Designing a minibinder against photosystem I P700 chlorophyll a apoprotein A2

A tyrosine on a helix, with an aspartate-bearing loop close by, was the most distinctive residue of the binding site. The target was an Actinomyces protein annotated as photosystem I P700 chlorophyll a apoprotein A2, or possibly one domain of it, and the binder was an 80-residue helical miniprotein. Every structure and every effect on binding described here was predicted by computer, not measured.

Target sequence: MAAATKSATAEPTTIVKQPASAGPGNPRVVQPVDRVVTPVSRSSSSDSAVTYSSDGQTTVASLSGDVTFDVDSATLTDRAKQVLDEIVTRWNGKPPATVTVVGHTDSVADDAYNQTLSEQRAKAVADYLTSKVASLNVQSSGKGESEPVASETNPDGSVNEAGKAANRHVDVRWG

Starting binder sequence: NKKLKKIHKKLLKEYKKLLKKAAKNGEFDEDIIDKIFLKIMMKARKEIKDDYPKKESKKFFKKLSKSLKKEEKEFKKLIS

Folding the sequences together gives this model.
């Protein structure tokens, strides 16, 4: 009997940064600062389907698993194809030499299932990109639940659904 | 749980059938095997849903996935 339930608890890194000061007495907003020590360009679609992060050399497009795939599926939704088309358009006819695609899951299902699902999801994204840019070298892999980006449990012990949603994603990286 | 064991046996039998079919069609590669694996696990999730305590369901899915992966390995040896 395996009594250990693996808990992949990753606290979000929050560093309080003040917005540009307007003067004494302005309220300060506590904002989470993801892993940023240097300036990072970030943009997200309004439906949270994709978030782009760039440091000027490397760009990561983080695709929401919930928008990119149906539940328990590695079949791309129409919205996923739109996002991937936008990535190809962003390359403006100069695709990168190599693109890395990595799939991730939350910790709900077992390891073998999550590993297989994440691999198939990453492969689906990679195959789509290659179908649009035949010369593209796309390398795909799945990490299952092993690399969470957020805690799936709130400090009070309740389920953190936002954390689970954040962990369900596919990263498309170039540069 | 007798009901969960029956479901496990049924799904494993279906998995074996799908592996044999893929091999007969000349479509036995890792991509197709993974799709069959996910199909069976999805059927299991639909049959189980929320009908059982979480701990019991998690044990069932872990046991089922292990059985499917073991069967996949054994089947690959037979057709290699």
């Amino acid at each position: 009997m395996a009594a250990a339930t693996k808990s992949a608890t990753a606290e979000p890194t929050t560093i309080v940064k003040q917005p540009a000061s307007a003067g004494p007495g302005n309220p300060r907003v506590v904002q989470p600062v993801d892993r940023v020590v240097t300036p990072v360009s970030r943009s997200s679609s309004s439906d949270s389907a994709v978030t782009y992060s760039s440091d000027g050399q490397t760009t990561v497009a983080s695709l929401s698993g919930d928008v990119t795939f149906d539940v328990d599926s590695a079949t791309l939704t129409d919205r996923a194809k739109q996002v991937l088309d936008e990535i190809v358009t962003r390359w403006n006819g100069k695709p990168p030499a190599t693109v890395t695609v990595v799939g991730h899951t939350d910790s709900v299902a077992d390891d073998a299932y999550n590993q297989t699902l994440s691999e198939q999801r990453a492969k689906a994204v990679a195959d789509y990109l290659t179908s649009k840019v035949a010369s593209l070298n796309v390398q795909s892999s799945g990490k299952g639940e092993s690399e969470p980006v957020a805690s799936e449990t709130n400090p009070d012990g309740s389920v953190n659904e936002a954390g689970k949603a954040a962990n369900r994603h596919v990263d498309v990286r170039w540069g | 749980n007798k009901k969960l064991k029956k479901i496990h046996k049924k799904l494993l039998k279906e998995y074996k059938k799908l592996l044999k079919k893929a091999a007969k069609n000349g479509e036995f590669d890792e991509d197709i095997i993974d799709k069959i694996f996910l199909k069976i696990m999805m059927k299991a999730r639909k049959e189980i849903k929320d009908d059982y305590p979480k701990k019991e369901s998690k044990k069932f899915f872990k046991k089922l996935s292990k059985s499917l992966k073991k069967e996949e390995k054994e089947f690959k040896k037979l057709i290699s």

That tyrosine, Y113, shared the helical part of the site with D111, A112, T116, L117, E119, Q120 and K123, while D72 and D110 lay in loops. The binder's second helix ran along this surface, presenting D31, D34, F37, L38, M41, M42 and R45, and its third helix added K62, S65 and K69. Each candidate was made from the current lead, initially the starting design, and compared with it.

Candidate 1. The change was K69->P, in the binder's third helix, where the lysine donated a hydrogen bond to target T116. The candidate ranked worse and was set aside. P69 made no lasting contact with the target. Proline cannot donate a hydrogen bond and tends to distort helices, so either the lost bond or backbone strain could have been responsible.

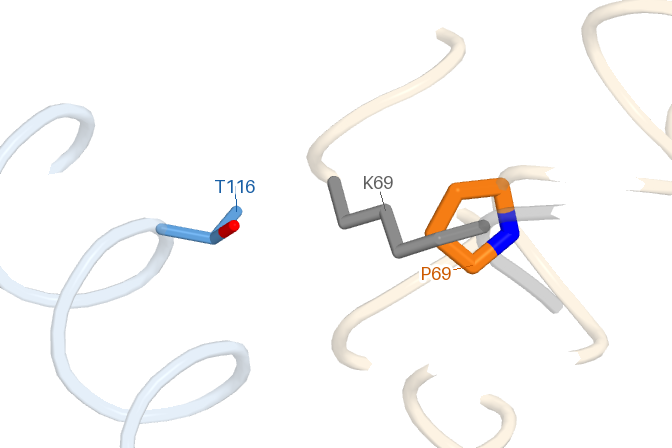
K69->P near target T116, with the old side chain in gray, the new one in orange and target residues in blue. Throughout, dashed lines are the polar contacts of just the one model drawn; a bond that most other predictions lack is treated as absent in the text.

Candidate 2. D34->A + L38->A shortened neighboring side chains on the second helix. D34 had rested against target T116 and Q120, hydrogen bonding to Q120 and lying near the like-charged E119, while L38 had touched Y113, T116, L117 and Q120. Predicted affinity decreased. A34 only grazed Q120, and A38 retained that glutamine alone. The binder shifted, bringing M41 against A112 and T116 and M42 against Q120, but D31 lost its partners and F37 left Y113. The alanines probably left too little bulk to seat the helix, though their separate effects were unknown.

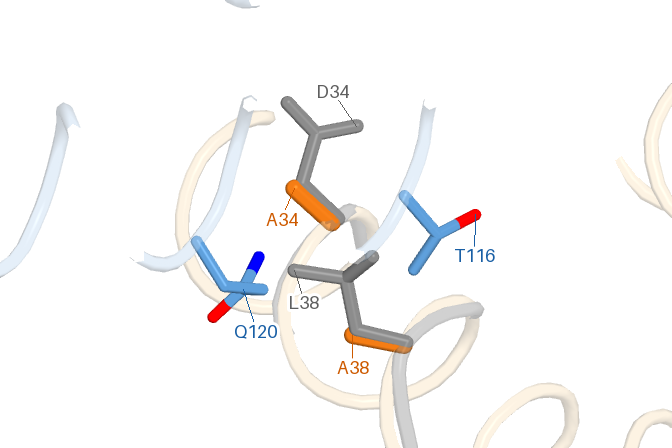
D34->A + L38->A near target T116 and Q120, with the old binder laid onto the new pose.

Candidate 3. In D34->E + R45->A, the aspartate beside target T116 and Q120 was lengthened, and the arginine that formed a salt bridge with target D72 was cut back. The pair was predicted to be severely damaging. No reliable binding arrangement emerged, so new contacts could not be assigned. A longer acid might have approached E119 too closely, or alanine might have left a gap at 45, but neither change was tested alone.

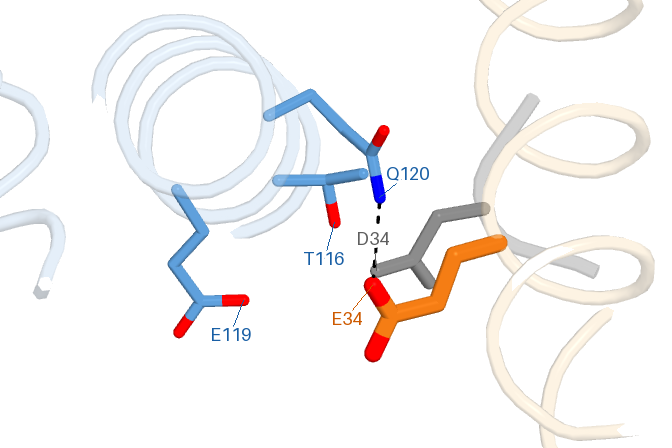
D34->E, shown with target T116, E119 and Q120.

Candidate 4. D34->N + F61->Y neutralized the aspartate that hydrogen bonded to target Q120 and added a hydroxyl to a third-helix phenylalanine that merely brushed target D110. This design underperformed in silico. N34 still lay against T116 and Q120, without the hydrogen bond, and Y61 remained marginal. Binder K58 gained a hydrogen bond to the backbone of target S107. The missing bond to Q120 may have outweighed any relief of repulsion from E119, although the tyrosine could also have contributed.

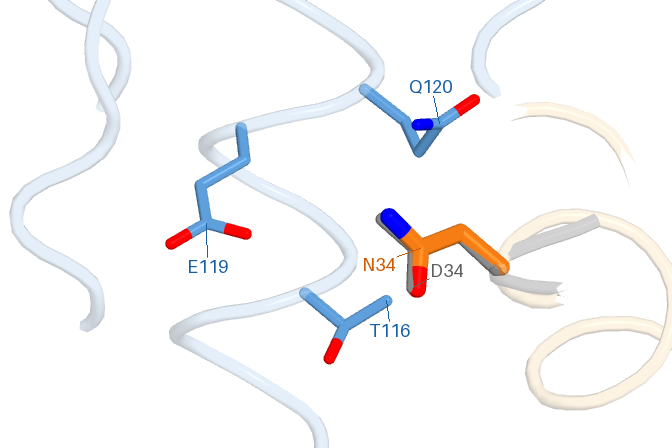
D34->N beside target T116, E119 and Q120.

Candidate 5. E30->K + M42->R altered both ends of the second helix's binding face. E30 had no persistent target partner, and M42 leaned against target D72. Predicted affinity increased, and this became the current lead. K30 formed a salt bridge with target E119, while R42 stayed against D72 and hydrogen bonded to its backbone. Each change placed a positive side chain near an acidic residue and added a polar interaction, so either or both could have produced the gain.

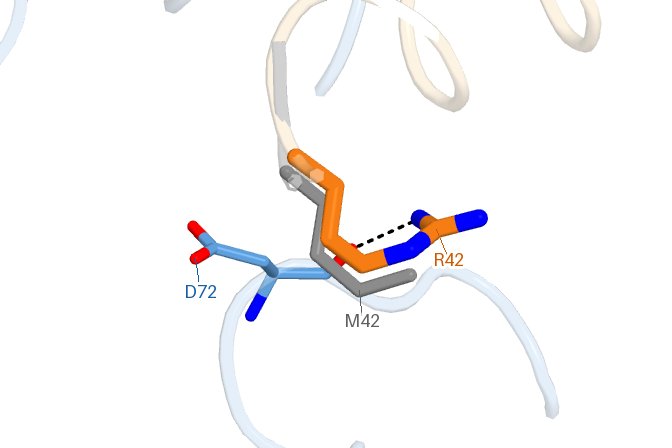
M42->R next to target D72.

Candidate 6. F75->Q replaced an aromatic residue of the third helix that had no regular contact with the target. The ranking was essentially unchanged, and the change was not kept. Q75 did not engage the target either, which probably explained the indifference.

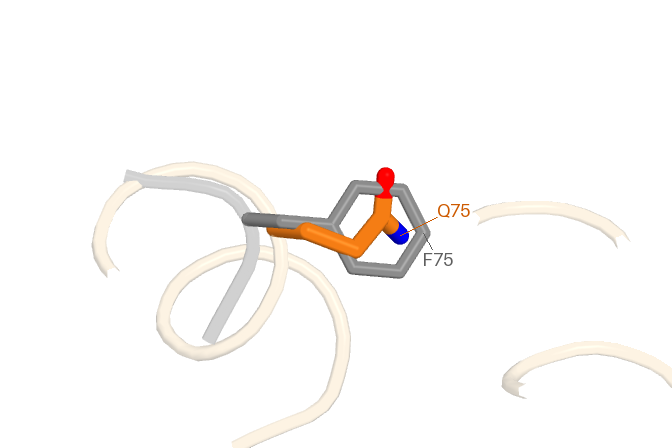
F75->Q, with no target residue close enough to be drawn.

Candidate 7. K16->I put a hydrophobic side chain on the first helix, in place of a lysine that lay outside the interface. It was predicted to be tolerated, with no clear gain, and the current lead stood. I16 also stayed clear of the target, so its chemistry presumably mattered little for recognition.

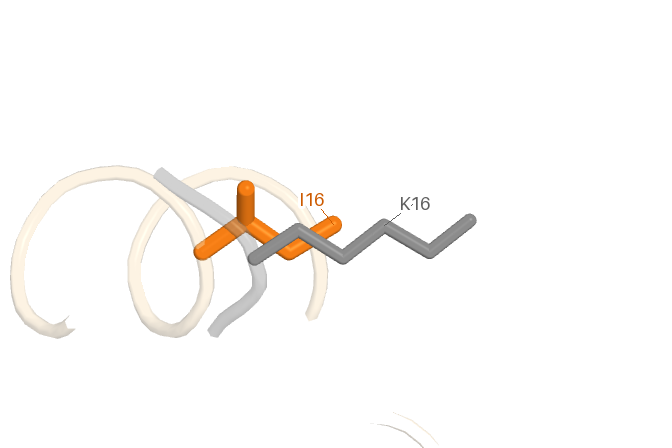
K16->I, with no target residue near enough to appear.

Candidate 8. S65->P exchanged a third-helix serine whose hydroxyl hydrogen bonded to target D110. The design ranked worse than the current lead. P65 touched D110 without bonding to it, and binder K62 lost its contact with the same aspartate. A small hydrogen-bond donor probably suited this carboxylate better, and proline may also have disturbed the helix.

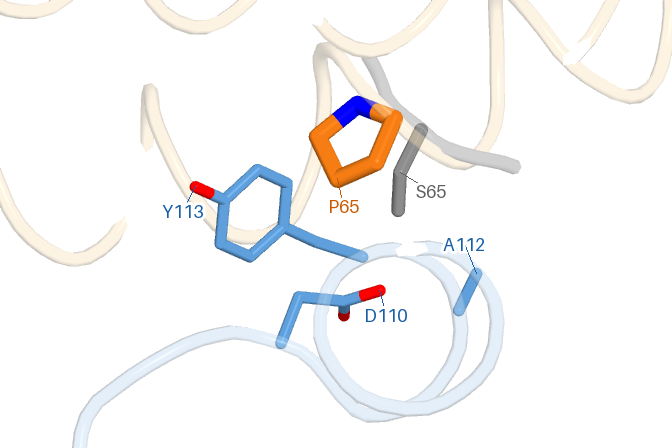
S65->P, shown with target D110, A112 and Y113.

Candidate 9. D31->S + F37->Y changed the second helix, where D31 hydrogen bonded to target Q120 and touched K123, and F37 lay against Y113 and T116. Together they lowered predicted affinity. S31 preserved the aspartate's contacts, and Y37 even added a hydrogen bond to the backbone of Y113, although binder K62 slipped away from D110. The local contacts did not explain the decline. Losing a negative charge near K123, or partly burying a hydroxyl, were possible costs.

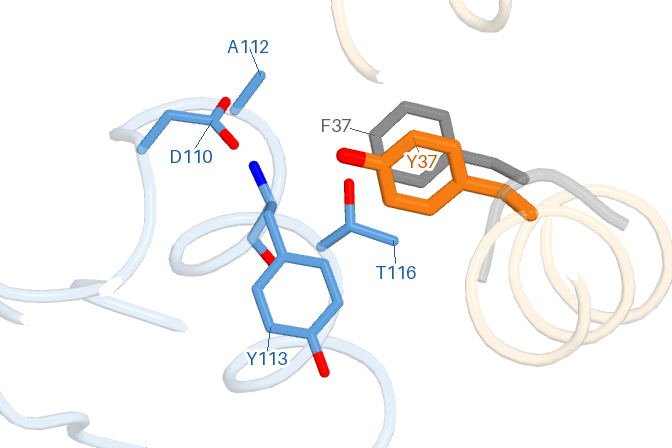
F37->Y among target D110, A112, Y113 and T116.

Candidate 10. The change K62->L removed the charge from a third-helix residue that rested against target D110. The candidate performed about as well as the current lead in silico and was not adopted. L62 maintained the contact, suggesting that a positive charge was dispensable there in this design.

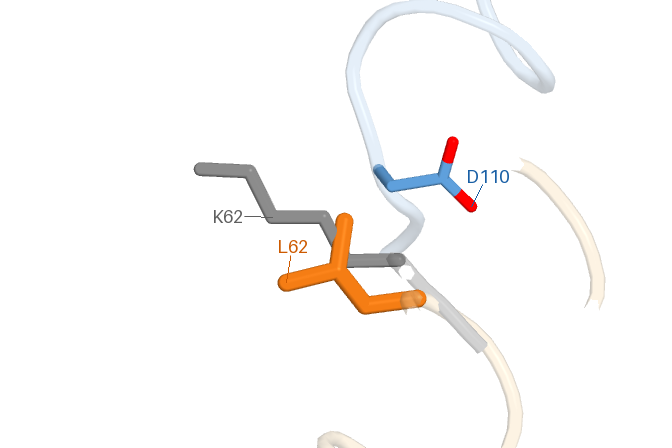
K62->L beside target D110.

Candidate 11. L38->V shortened the binder leucine nestled among target Y113, T116, L117 and Q120. This was predicted to be damaging. V38 reached only L117. Valine branches close to the backbone and probably could not span the patch, a reading consistent with the earlier candidate carrying alanine here.

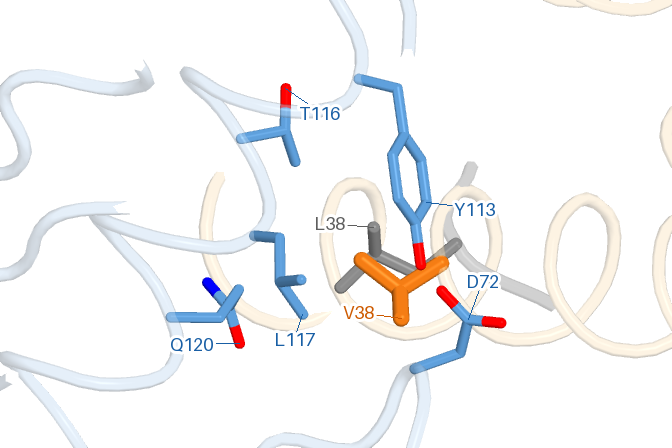
L38->V, shown with target D72, Y113, T116, L117 and Q120.

Candidate 12. D31->A removed the binder carboxylate that hydrogen bonded to target Q120 and lay against K123. Predicted affinity fell. A31 made only a glancing contact with Q120, and binder K62 again lost D110. This single change showed that the aspartate mattered to the prediction. Since the serine-bearing candidate had kept the hydrogen bond and still declined, the charge may have counted as well.

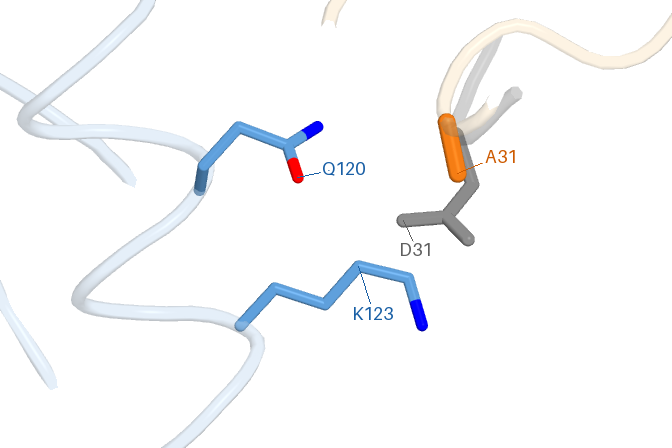
D31->A near target Q120 and K123.

Candidate 13. R45->I replaced the second-helix arginine that touched target D72 and Y113 and formed a salt bridge with D72. The candidate outperformed the current lead in silico and took its place. I45 gave up D72 but stayed against Y113, while binder K62 moved from D110 into a salt bridge with target D111. An exposed salt bridge often yields little because both charges are already well hydrated, and a compact hydrophobic group probably suited the tyrosine ring better. The alanine tried earlier would have offered that ring much less surface.

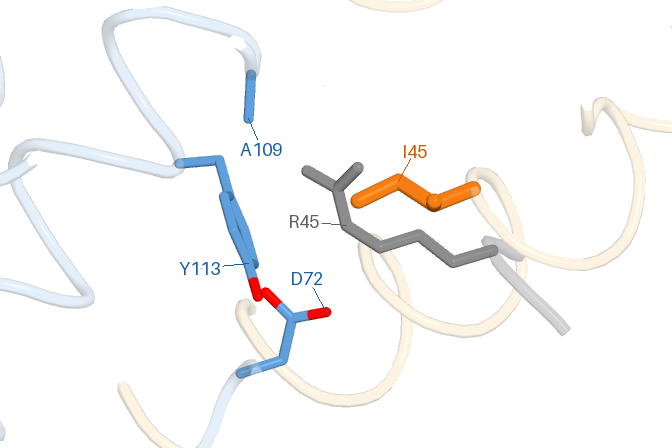
R45->I, shown with target D72, A109 and Y113.

Candidate 14. K39->Y + R42->Q came next, both on the second helix. K39 had no stable target contact, whereas R42 touched target D72 and Y113 and hydrogen bonded to the D72 backbone. The pair was predicted to be advantageous and was carried forward as the current lead. Q42 preserved those interactions and added a hydrogen bond to Y113, while Y39 remained unengaged. The amide, able both to donate and to accept hydrogen bonds, was the likelier source of the gain, but an indirect effect of Y39 was not excluded.

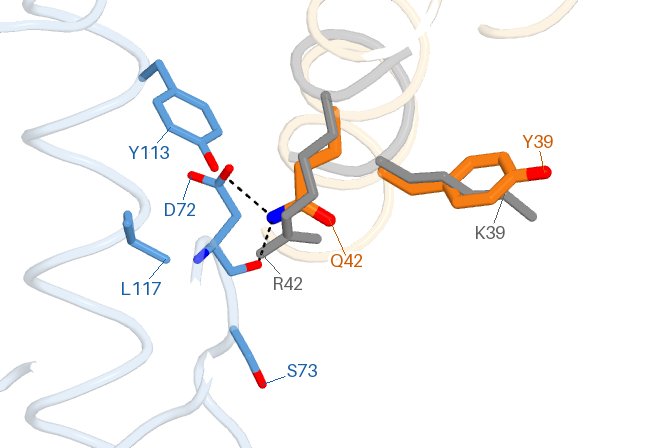
K39->Y + R42->Q, shown with target D72, S73, Y113 and L117.

Candidate 15. F37->L + Q42->Y altered the binder on either side of target Y113. F37 had covered A112, Y113 and T116, and Q42 had linked Y113 to the D72 backbone. Predicted affinity decreased sharply. The modelled complex was too uncertain for contacts to be read. Reduced packing at 37 and a bulky ring at 42 were both plausible causes that this candidate could not separate.

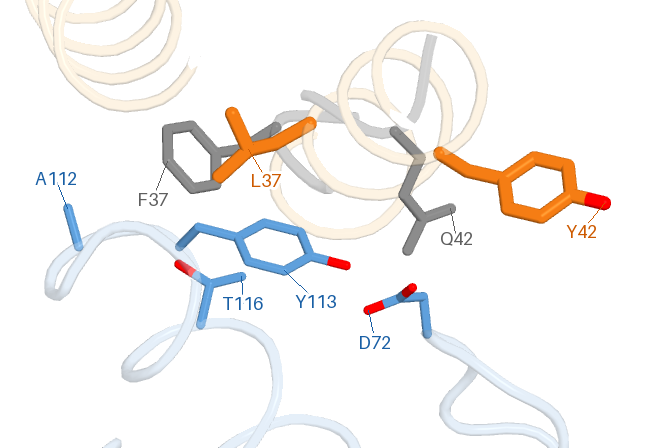
F37->L + Q42->Y near target D72, A112, Y113 and T116.

Candidate 16. M41->L substituted a branched side chain for the second-helix methionine lying against target D110 and Y113. The design ranked far worse. L41 held on to Y113 but no longer reached D110. Methionine's slender, flexible chain may have fitted a space that leucine could not, although the lost contact hardly accounted for so large a drop.

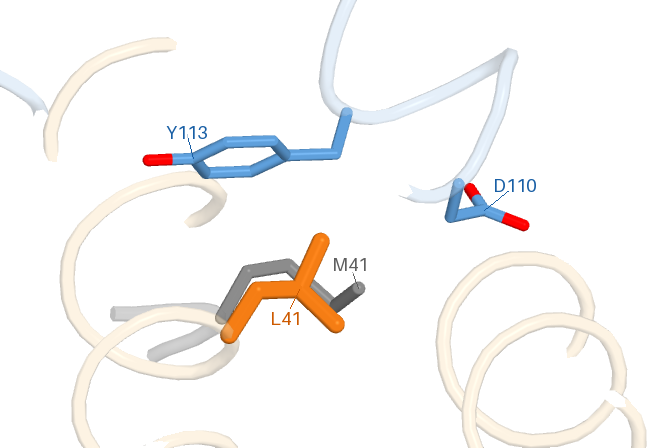
M41->L beside target D110 and Y113.

Candidate 17. Q42->Y was made alone, replacing the binder glutamine that hydrogen bonded to target Y113 and the D72 backbone. It underperformed in silico by a wide margin and was discarded. Y42 touched only D72, and both hydrogen bonds disappeared. Binder M41 also lost D110, and a hydrogen bond from binder K69 to T116 did not compensate. A rigid ring apparently fitted poorly where flexible methionine, arginine and glutamine had all been accommodated. This change could have sufficed to sink candidate 15, leaving the effect of F37->L unresolved.

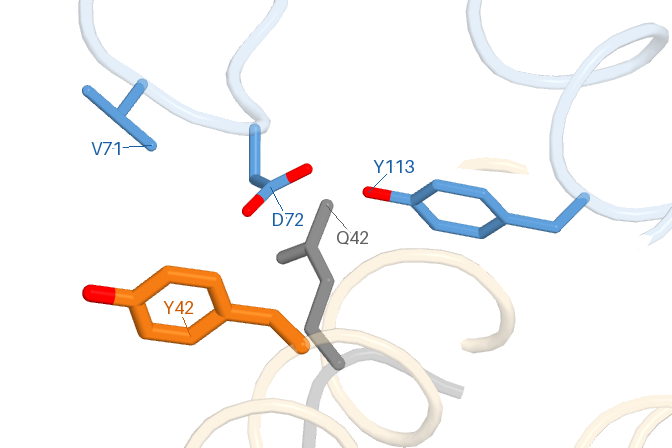
Q42->Y, shown with target V71, D72 and Y113.

The best design overall was candidate 14, which differed from the start by E30->K + K39->Y + M42->Q + R45->I. It ranked far better than the starting design, and its interface was predicted with confidence.

Final binder sequence: NKKLKKIHKKLLKEYKKLLKKAAKNGEFDKDIIDKIFLYIMQKAIKEIKDDYPKKESKKFFKKLSKSLKKEEKEFKKLIS

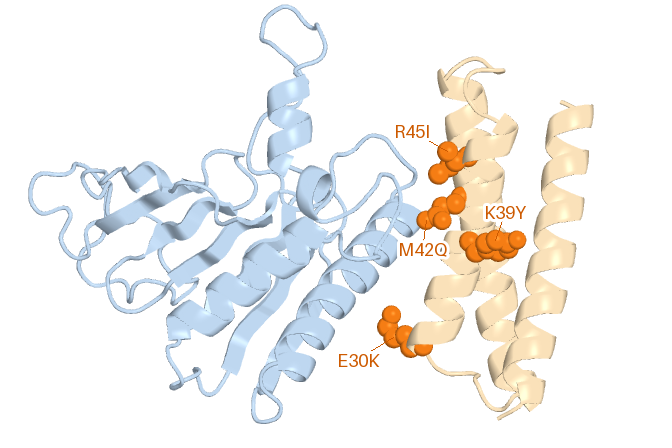
The whole final complex, with the target in pale blue, the binder in pale orange and the side chains that differ from the start as orange spheres.

The predictions favored a binder whose second helix enclosed target Y113 with F37, L38, M41 and I45. Position 38 called for leucine's reach, position 41 for methionine over leucine, and position 45 for a hydrophobic side chain over arginine. At 42, the best design used a flexible polar residue, glutamine, to bond with both Y113 and the D72 backbone.

Around this core, the favored design placed K30 opposite target E119 and D31 against Q120 and K123, where it formed a hydrogen bond and a salt bridge respectively. D34 stayed beside T116 and Q120 despite the nearby E119, though its replacements were only tested in pairs. On the third helix, S65 donated a hydrogen bond to D110 and K62 paired with D111, while binder positions 16 and 75 appeared to matter little. The predictions argued against proline at 65 or 69, shorter side chains at 31 or 38, leucine at 41 and tyrosine at 42.